The starting design was a 122-residue nanobody that sat against a mostly helical surface of its target, a co-chaperone DjlA N-terminal domain-containing protein from Xanthomonas.

Target sequence: MESLCRSLIAAFVFLELSGDDVVDPDSAISAAEGIAAELQGASLEERTAFVRVCEQEAATSRDQRFAHFVAGLPYSTGLIDDEAKQFIQADVAS

Starting nanobody: QVQLQESGGGLVQPGGSLRLSCSASGSGFKFVLMGWYRQALGKQRELVANILITGFTGYIDSVKGRFTISRDNAKNMVYLQMNSLKPEDTAVYFCNASQYGLFRGSGAYDYWGQGTQVTVSS

A model of the two together, with the target as the first chain:
């Protein structure tokens, strides 16, 4: 399970963080969205593992671009609803 | 417009403690990752600790067991408790926060504070 999650992270990182001369941006978006669409079929166990591995990789990485992207990956893929925005907006109002 | 403001730096003796605080203002948006970086004179800025919105943390080896990162999501605050300080911990400490966004989009931003000086000296 963990190795498959790391492999998915590596694929997303390549698509997102490679230069435009390495990966065409429109092709990168299409591929990343296609992978994210397949992830919507993941079981609860699979989703939980992917989120946990993303957290581990992001929190311990010394590469800032990697850490920022991977920390957000569970939200960018749609595996986690963006409840964080809703909570922040409510907190600001108080 | 997001602004990060650090506080709590200062001069302390070896073995002492300091607590750094960082507040995020100007945003109704919570950050998926917040962290502390440091830059010693003549060196590159390096990660010290990260904390995710879920509470999951990471530390560099040199500070494990001595430093503790925490966050208050309701207040958009992140803290760094620094115990058993050593001269090699002397640096400017920067707060960092990031949002998630669309793939290859411009909606994902990272933000930095001005930095706060920590000096550990006899």
């Amino acid at each position: 399970m963990e190795s498959l999650c790391r492999s998915l992270i590596a694929a997303f990182v390549f698509l997102e963080l490679s230069g435009d001369d390495v990966v065409d941006p429109d092709s990168a978006i299409s591929a990343a969205e296609g992978i994210a669409a397949e992830l919507q079929g993941a079981s609860l166990e699979e989703r939980t593992a992917f989120v946990r591995v993303c957290e581990q990789e992001a929190a311990t990485s010394r590469d800032q671009r990697f850490a920022h992207f991977v920390a957000g990956l569970p939200y960018s893929t749609g595996l986690i609803d963006d409840e964080a925005k809703q909570f922040i907006q409510a907190d600001v109002a108080s | 417009q997001v602004q990060l403001q650090e506080s709590g730096g200062g001069l302390v003796q070896p073995g002492g403690s300091l607590r750094l605080s960082c507040s995020a203002s100007g945003s109704g948006f919570k950050f998926v990752l917040m962290g502390w970086y440091r830059q010693a004179l003549g060196k590159q800025r390096e990660l010290v600790a990260n904390i995710l919105i879920t509470g999951f943390t990471g530390y560099i080896d040199s500070v494990k067991g001595r430093f503790t990162i925490s966050r208050d999501n309701a207040k958009n605050m992140v803290y760094l408790q620094m115990n058993s300080l050593k001269p090699e911990d002397t640096a400017v400490y920067f707060c960092n926060a990031s949002q998630y966004g669309l793939f290859r989009g411009s909606g994902a931003y990272d933000y930095w504070g001005q930095g706060t000086q920590v000096t550990v000296s006899s």

The binder's CDR3 set Phe103 among target Phe12, Ala32 and Phe69, while its Arg104 reached the loop around target Asp20. CDR1 lay over target Ala71 and Tyr75, and CDR2 against target Glu55 and Ala59. Numbering is sequential along each chain, with no antibody scheme applied. All structures and binding effects came from computation, not from experiment.

## Trial 1: R104K

Binder Arg104 formed a salt bridge with target Asp20 and hydrogen-bonded to the backbone of Leu15, Glu16 and Ser18. Given R104K, predicted binding stayed level, and the starting design remained the incumbent, the best so far. Lysine lost only the bond to target Leu15, so another long cation apparently sufficed.

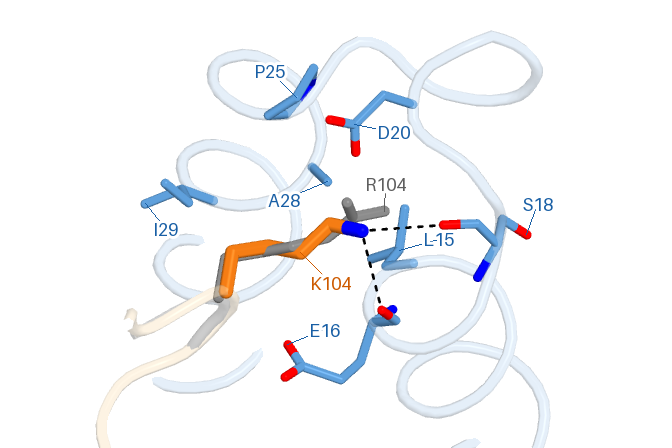
R104K, old side chain gray and new orange, with target Leu15, Glu16, Ser18 and Asp20 in blue. In every panel, a dashed line is a polar contact in that particular model; the text counts only contacts that most of the models share.

## Trial 2: S98A

Binder Ser98 rested against target His68. With S98A engineered in, the nanobody was predicted to be a tighter partner, and the mutation was kept. Alanine held the same contact, perhaps without the cost of burying a hydroxyl that lacked a partner.

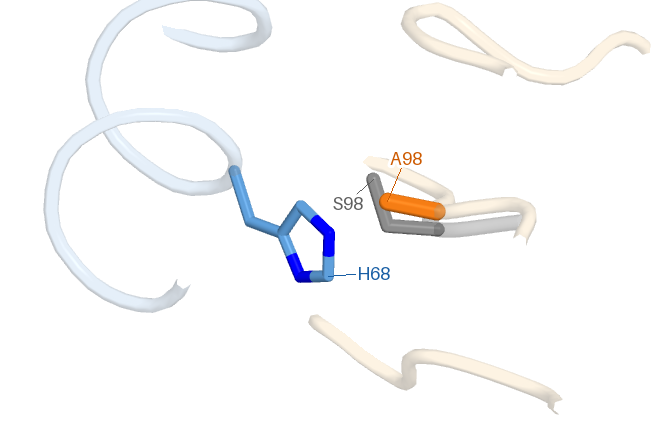
S98A beside target His68.

## Trial 3: G58T

Binder Gly58 only grazed target Ala59. Computed affinity following G58T turned out far lower, and glycine stayed. The variant could not be placed reliably on the target. A branched side chain may have lacked room, or disturbed a backbone conformation that suited glycine.

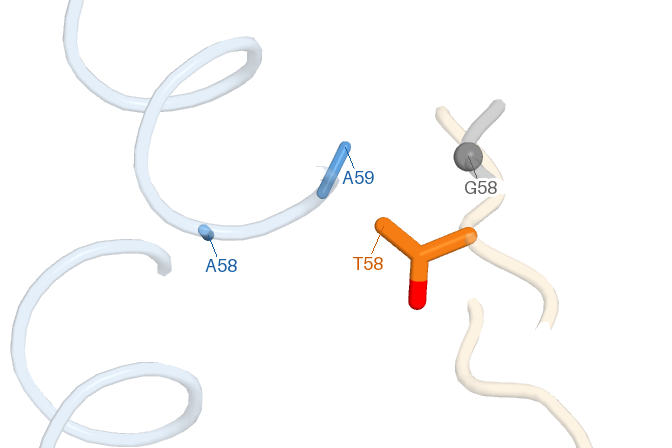
G58T beside target Ala58 and Ala59.

## Trial 4: F103H

Binder Phe103 nestled among target Phe12, Ala32, Phe69, Leu73, Ser76 and Thr77. The modelled effect of F103H, judged against the incumbent, was a large reduction in binding, and it was discarded. No dependable pose emerged, but a polar imidazole was plausibly a poor match for this largely hydrophobic pocket.

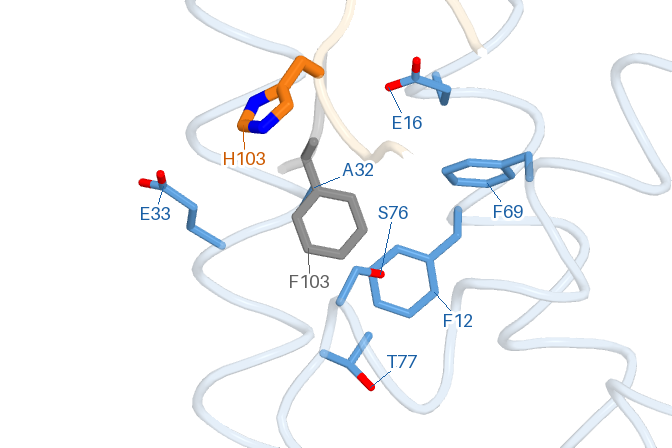
F103H with target Phe12, Ala32, Phe69, Ser76 and Thr77.

## Trial 5: F56V

Binder Phe56 lay across target Glu55, Gln56 and Ala59. Predicted binding strength for the F56V variant seemed higher than for the incumbent, so the mutation joined S98A. Valine touched only target Glu55, while binder Leu47 regained contact with target Arg62. A smaller side chain may have let this flank settle more comfortably.

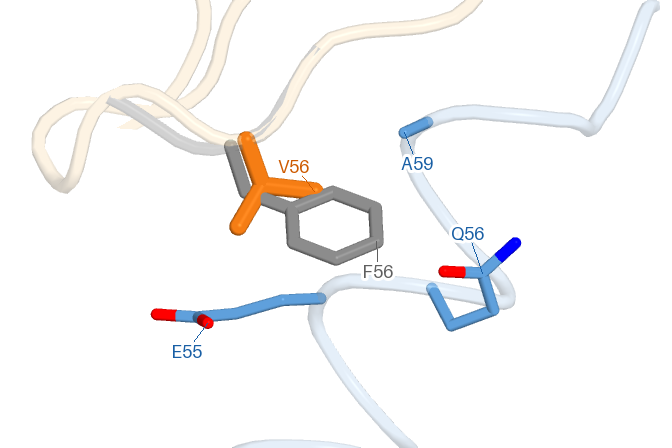
F56V with target Glu55, Gln56 and Ala59.

## Trial 6: F29L and L33K

Binder Phe29 had no persistent contact in the incumbent, whereas Leu33 sat on target Ala67, His68 and Ala71. Given F29L and L33K together, predicted binding dropped steeply, and neither was kept.

Leu29 found no steady partner, and Lys33 lost target His68. Binder Leu52 came away from target Ala59 and Ala71, although binder Asn50 gained a hydrogen bond to the Ala59 backbone. Putting a charge against alanines was the likelier culprit, but the mutations were not tested separately.

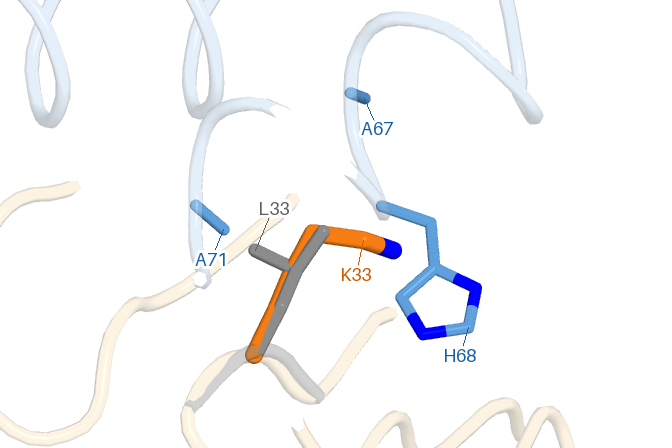
L33K with target Ala67, His68 and Ala71.

## Trial 7: G28T

Binder Gly28 no longer held its initial backbone hydrogen bond to target Gln89. With G28T introduced, the modelled nanobody was an essentially unchanged partner, and the incumbent stood. Threonine made no lasting contact either, which probably explained the indifference.

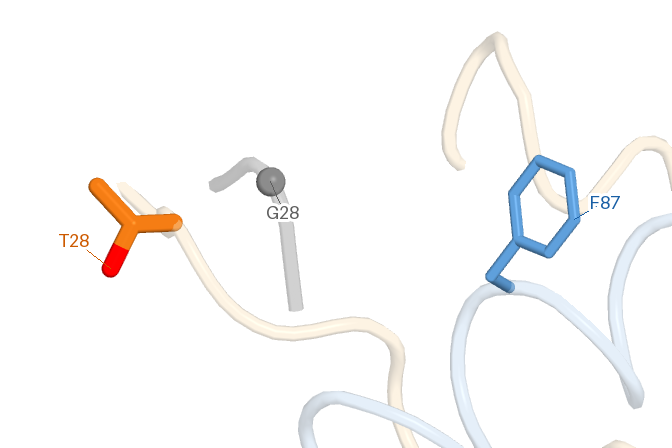
G28T near target Phe87.

## Trial 8: F103Y

F103Y added a hydroxyl to the binder ring lodged against target Phe12, Ala32 and Phe69. Computed affinity turned out lower, so phenylalanine stayed.

The pose shifted, with Tyr103 lying against target Ile29 and Glu33 and making a backbone hydrogen bond to Glu16. Binder Leu102 moved onto target Phe12 and Ser76, and binder Gly101 lost its bond to that serine. The pocket seemed unable to accommodate the hydroxyl.

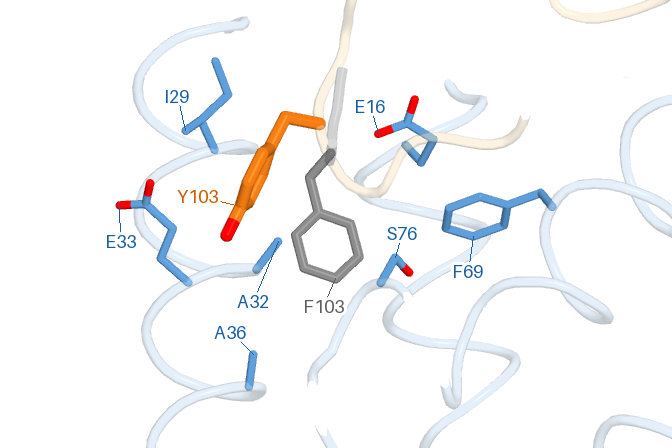
F103Y with target Glu16, Ile29, Ala32, Glu33 and Phe69.

## Trial 9: Y100K and R104G

Binder Tyr100 leaned on target Gly72 and Tyr75 and hydrogen-bonded to Asp82, while binder Arg104 held the target's Asp20 loop. The predicted effect of Y100K with R104G was a severe reduction in binding, and both were dropped. There was no trustworthy pose to inspect. Losing aromatic packing, losing the arginine's polar network or loosening CDR3 could each have contributed.

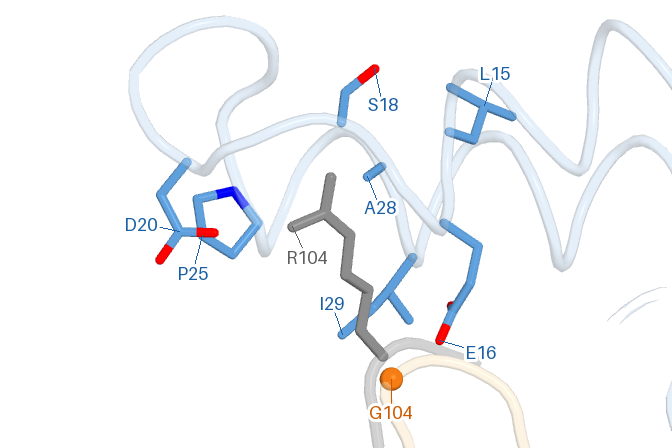
R104G with target Leu15, Glu16, Ser18 and Asp20.

## Trial 10: Y109D

Binder Tyr109 had no stable contact with the target. Modelled binding strength for the Y109D variant seemed level with the incumbent, which was retained. Aspartate also stayed clear, presumably too distant for its charge to matter.

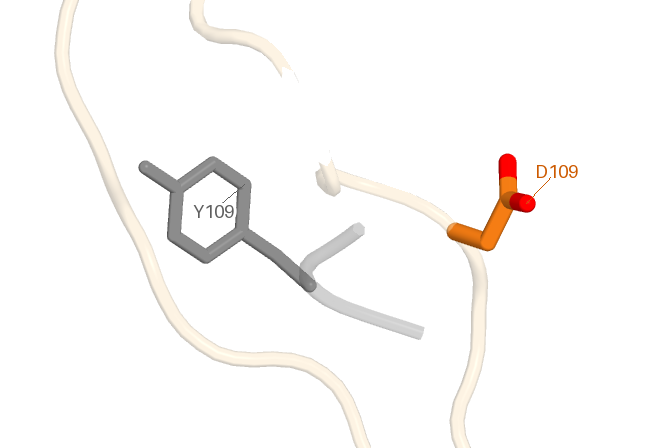
Y109D, with the old binder overlaid on the new pose and no target residue near enough to draw.

## Trial 11: F103I

Binder Phe103 spanned target Phe12, Ala32, Phe69, Ser76 and Thr77. Given F103I, predicted binding dropped, and the mutation was set aside. Isoleucine reached only Phe12 and Ala32 of that set. Together with histidine and tyrosine, it suggested that the pocket needed both the reach of a ring and a nonpolar surface.

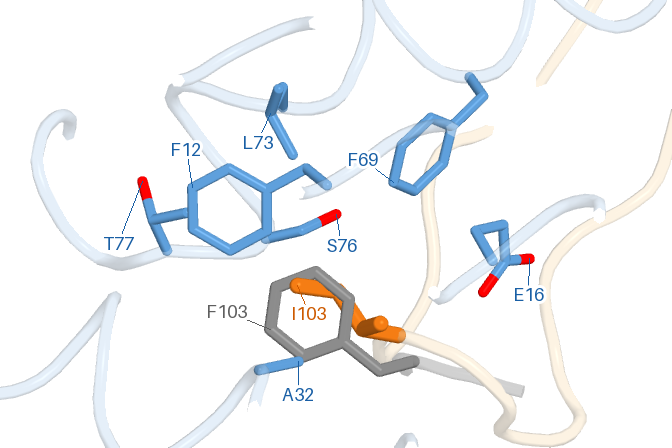
F103I with target Phe12, Ala32, Phe69, Ser76 and Thr77.

## Trial 12: K30P and L52I

Binder Lys30 had no regular partner, and Leu52 touched target Glu55, Ala59 and Ala71. With K30P and L52I built in, the nanobody was computed to be a tighter partner, and both were carried forward.

Pro30 met target Gln89, and binder Phe29 now settled against target Tyr75, Lys85 and Gln89. Ile52 kept target Glu55 and Ala59 but left Ala71. Proline may have steadied CDR1, though this trial alone could not apportion the credit.

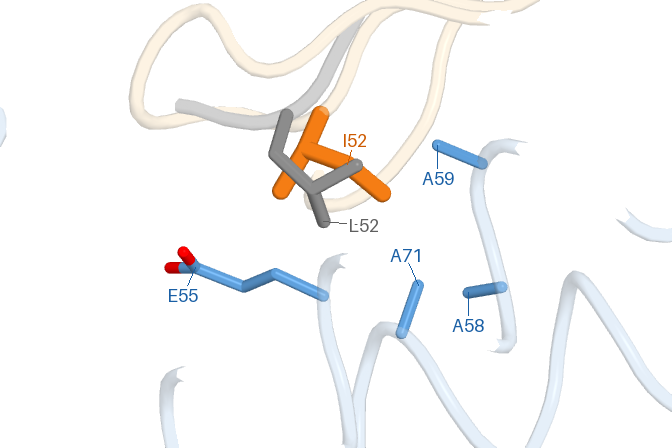
L52I with target Glu55, Ala58, Ala59 and Ala71.

## Trial 13: V32W

Binder Val32 fitted against target Ala71, Gly72 and Tyr75. Predicted affinity following V32W turned out much lower, and valine stayed. Tryptophan touched the same residues, but binder Phe29, Ile53 and Tyr100 lost their packing against target Tyr75, Ile88 and Gly72, respectively. The bulky indole probably wedged its neighbours away.

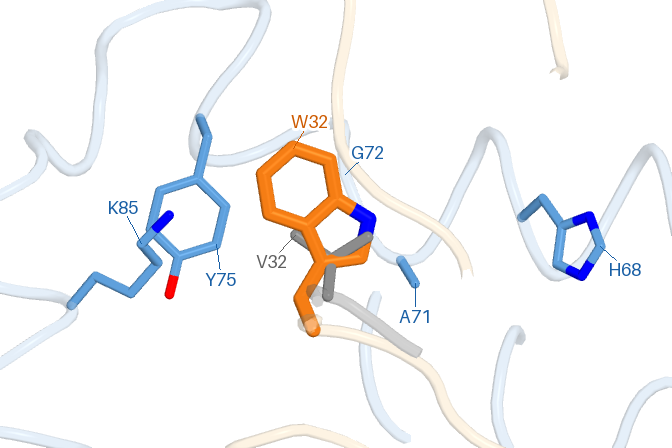
V32W with target Ala71, Gly72 and Tyr75.

## Trial 14: D110S

Binder Asp110 hydrogen-bonded to target Gln64 and His68 and lay against the histidine. The computed effect of D110S on binding was neutral, leaving the incumbent in place. Serine retained just the hydrogen bond to His68, suggesting that the charge and the other contacts were dispensable.

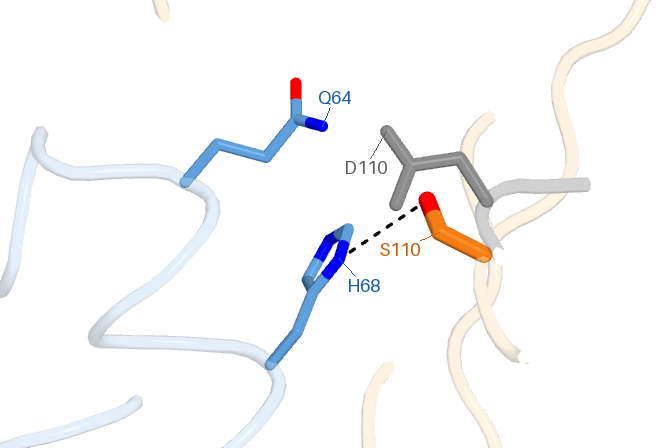
D110S with target Gln64 and His68.

## Trial 15: F29Q

Binder Phe29 now contacted target Tyr75, Lys85, Ile88 and Gln89. Predicted binding strength for the F29Q variant seemed on a par with the incumbent, so phenylalanine remained. Gln29 touched target Gln86 instead. Binder Tyr100 lost a hydrogen bond to target Lys85, but binder Pro30 and Ile53 picked up that lysine, and binder Thr54 reached target Ile88. These exchanges may have cancelled out.

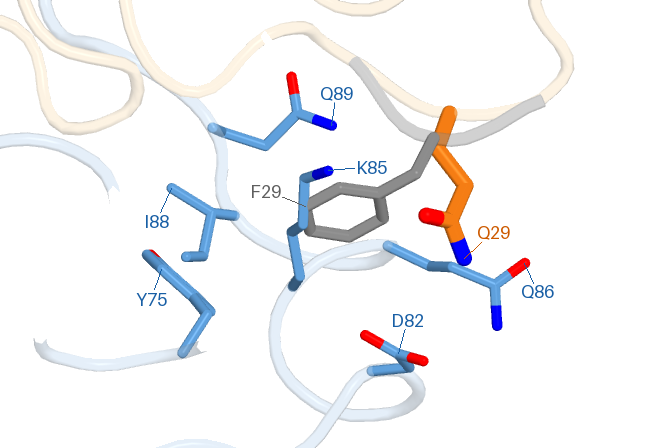
F29Q with target Tyr75, Lys85, Gln86, Ile88 and Gln89.

## Trial 16: I52L

Binder Ile52 sat against target Glu55 and Ala59. Given I52L, which restored leucine while leaving Pro30 in place, modelled binding dropped, and isoleucine was kept. Leucine regained target Ala71, but binder Asn50 lost target Ala59. Isoleucine therefore mattered in this background, perhaps because its branching let neighbouring CDR2 residues fit better.

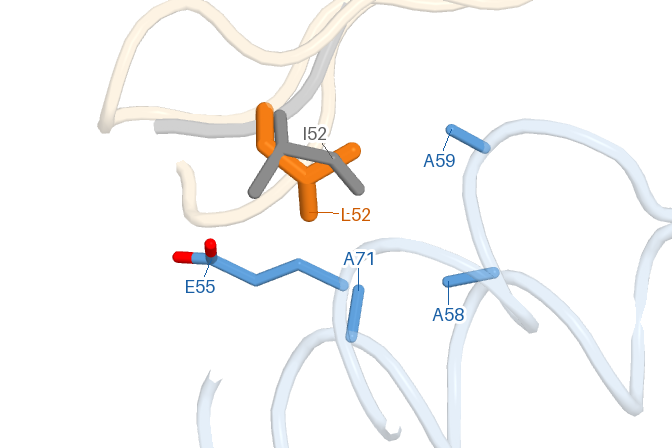
I52L with target Glu55, Ala58, Ala59 and Ala71.

## The final design

The best design carried K30P, L52I, F56V and S98A. It was predicted to bind far better than the start, with a confidently modelled interface.

Final nanobody: QVQLQESGGGLVQPGGSLRLSCSASGSGFPFVLMGWYRQALGKQRELVANIIITGVTGYIDSVKGRFTISRDNAKNMVYLQMNSLKPEDTAVYFCNAAQYGLFRGSGAYDYWGQGTQVTVSS

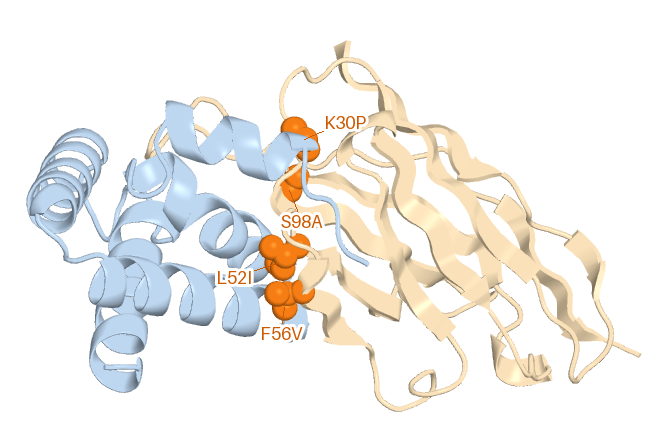
The final complex, target pale blue and binder pale orange, with side chains that differ from the start as orange spheres.

## What this target wanted

The predictions favored phenylalanine at binder position 103, in the pocket around target Phe12 and Phe69, and accepted either arginine or lysine at 104 beside target Asp20. Along the target's helices, they favored compact nonpolar binder residues: Ala98 at His68, Val32 at Ala71 and Gly72, and Ile52 and Val56 at Glu55. Binder Leu33 and Tyr100 looked worth preserving, though each was changed only as part of a pair. Binder positions 28, 29, 109 and 110 tolerated the polar replacements tried.

The changes to avoid in the binder, by these predictions, were added bulk at Val32 or Gly58, probably a charge at 33, replacing Tyr100 while stripping Arg104, and a more polar or nonaromatic side chain at 103.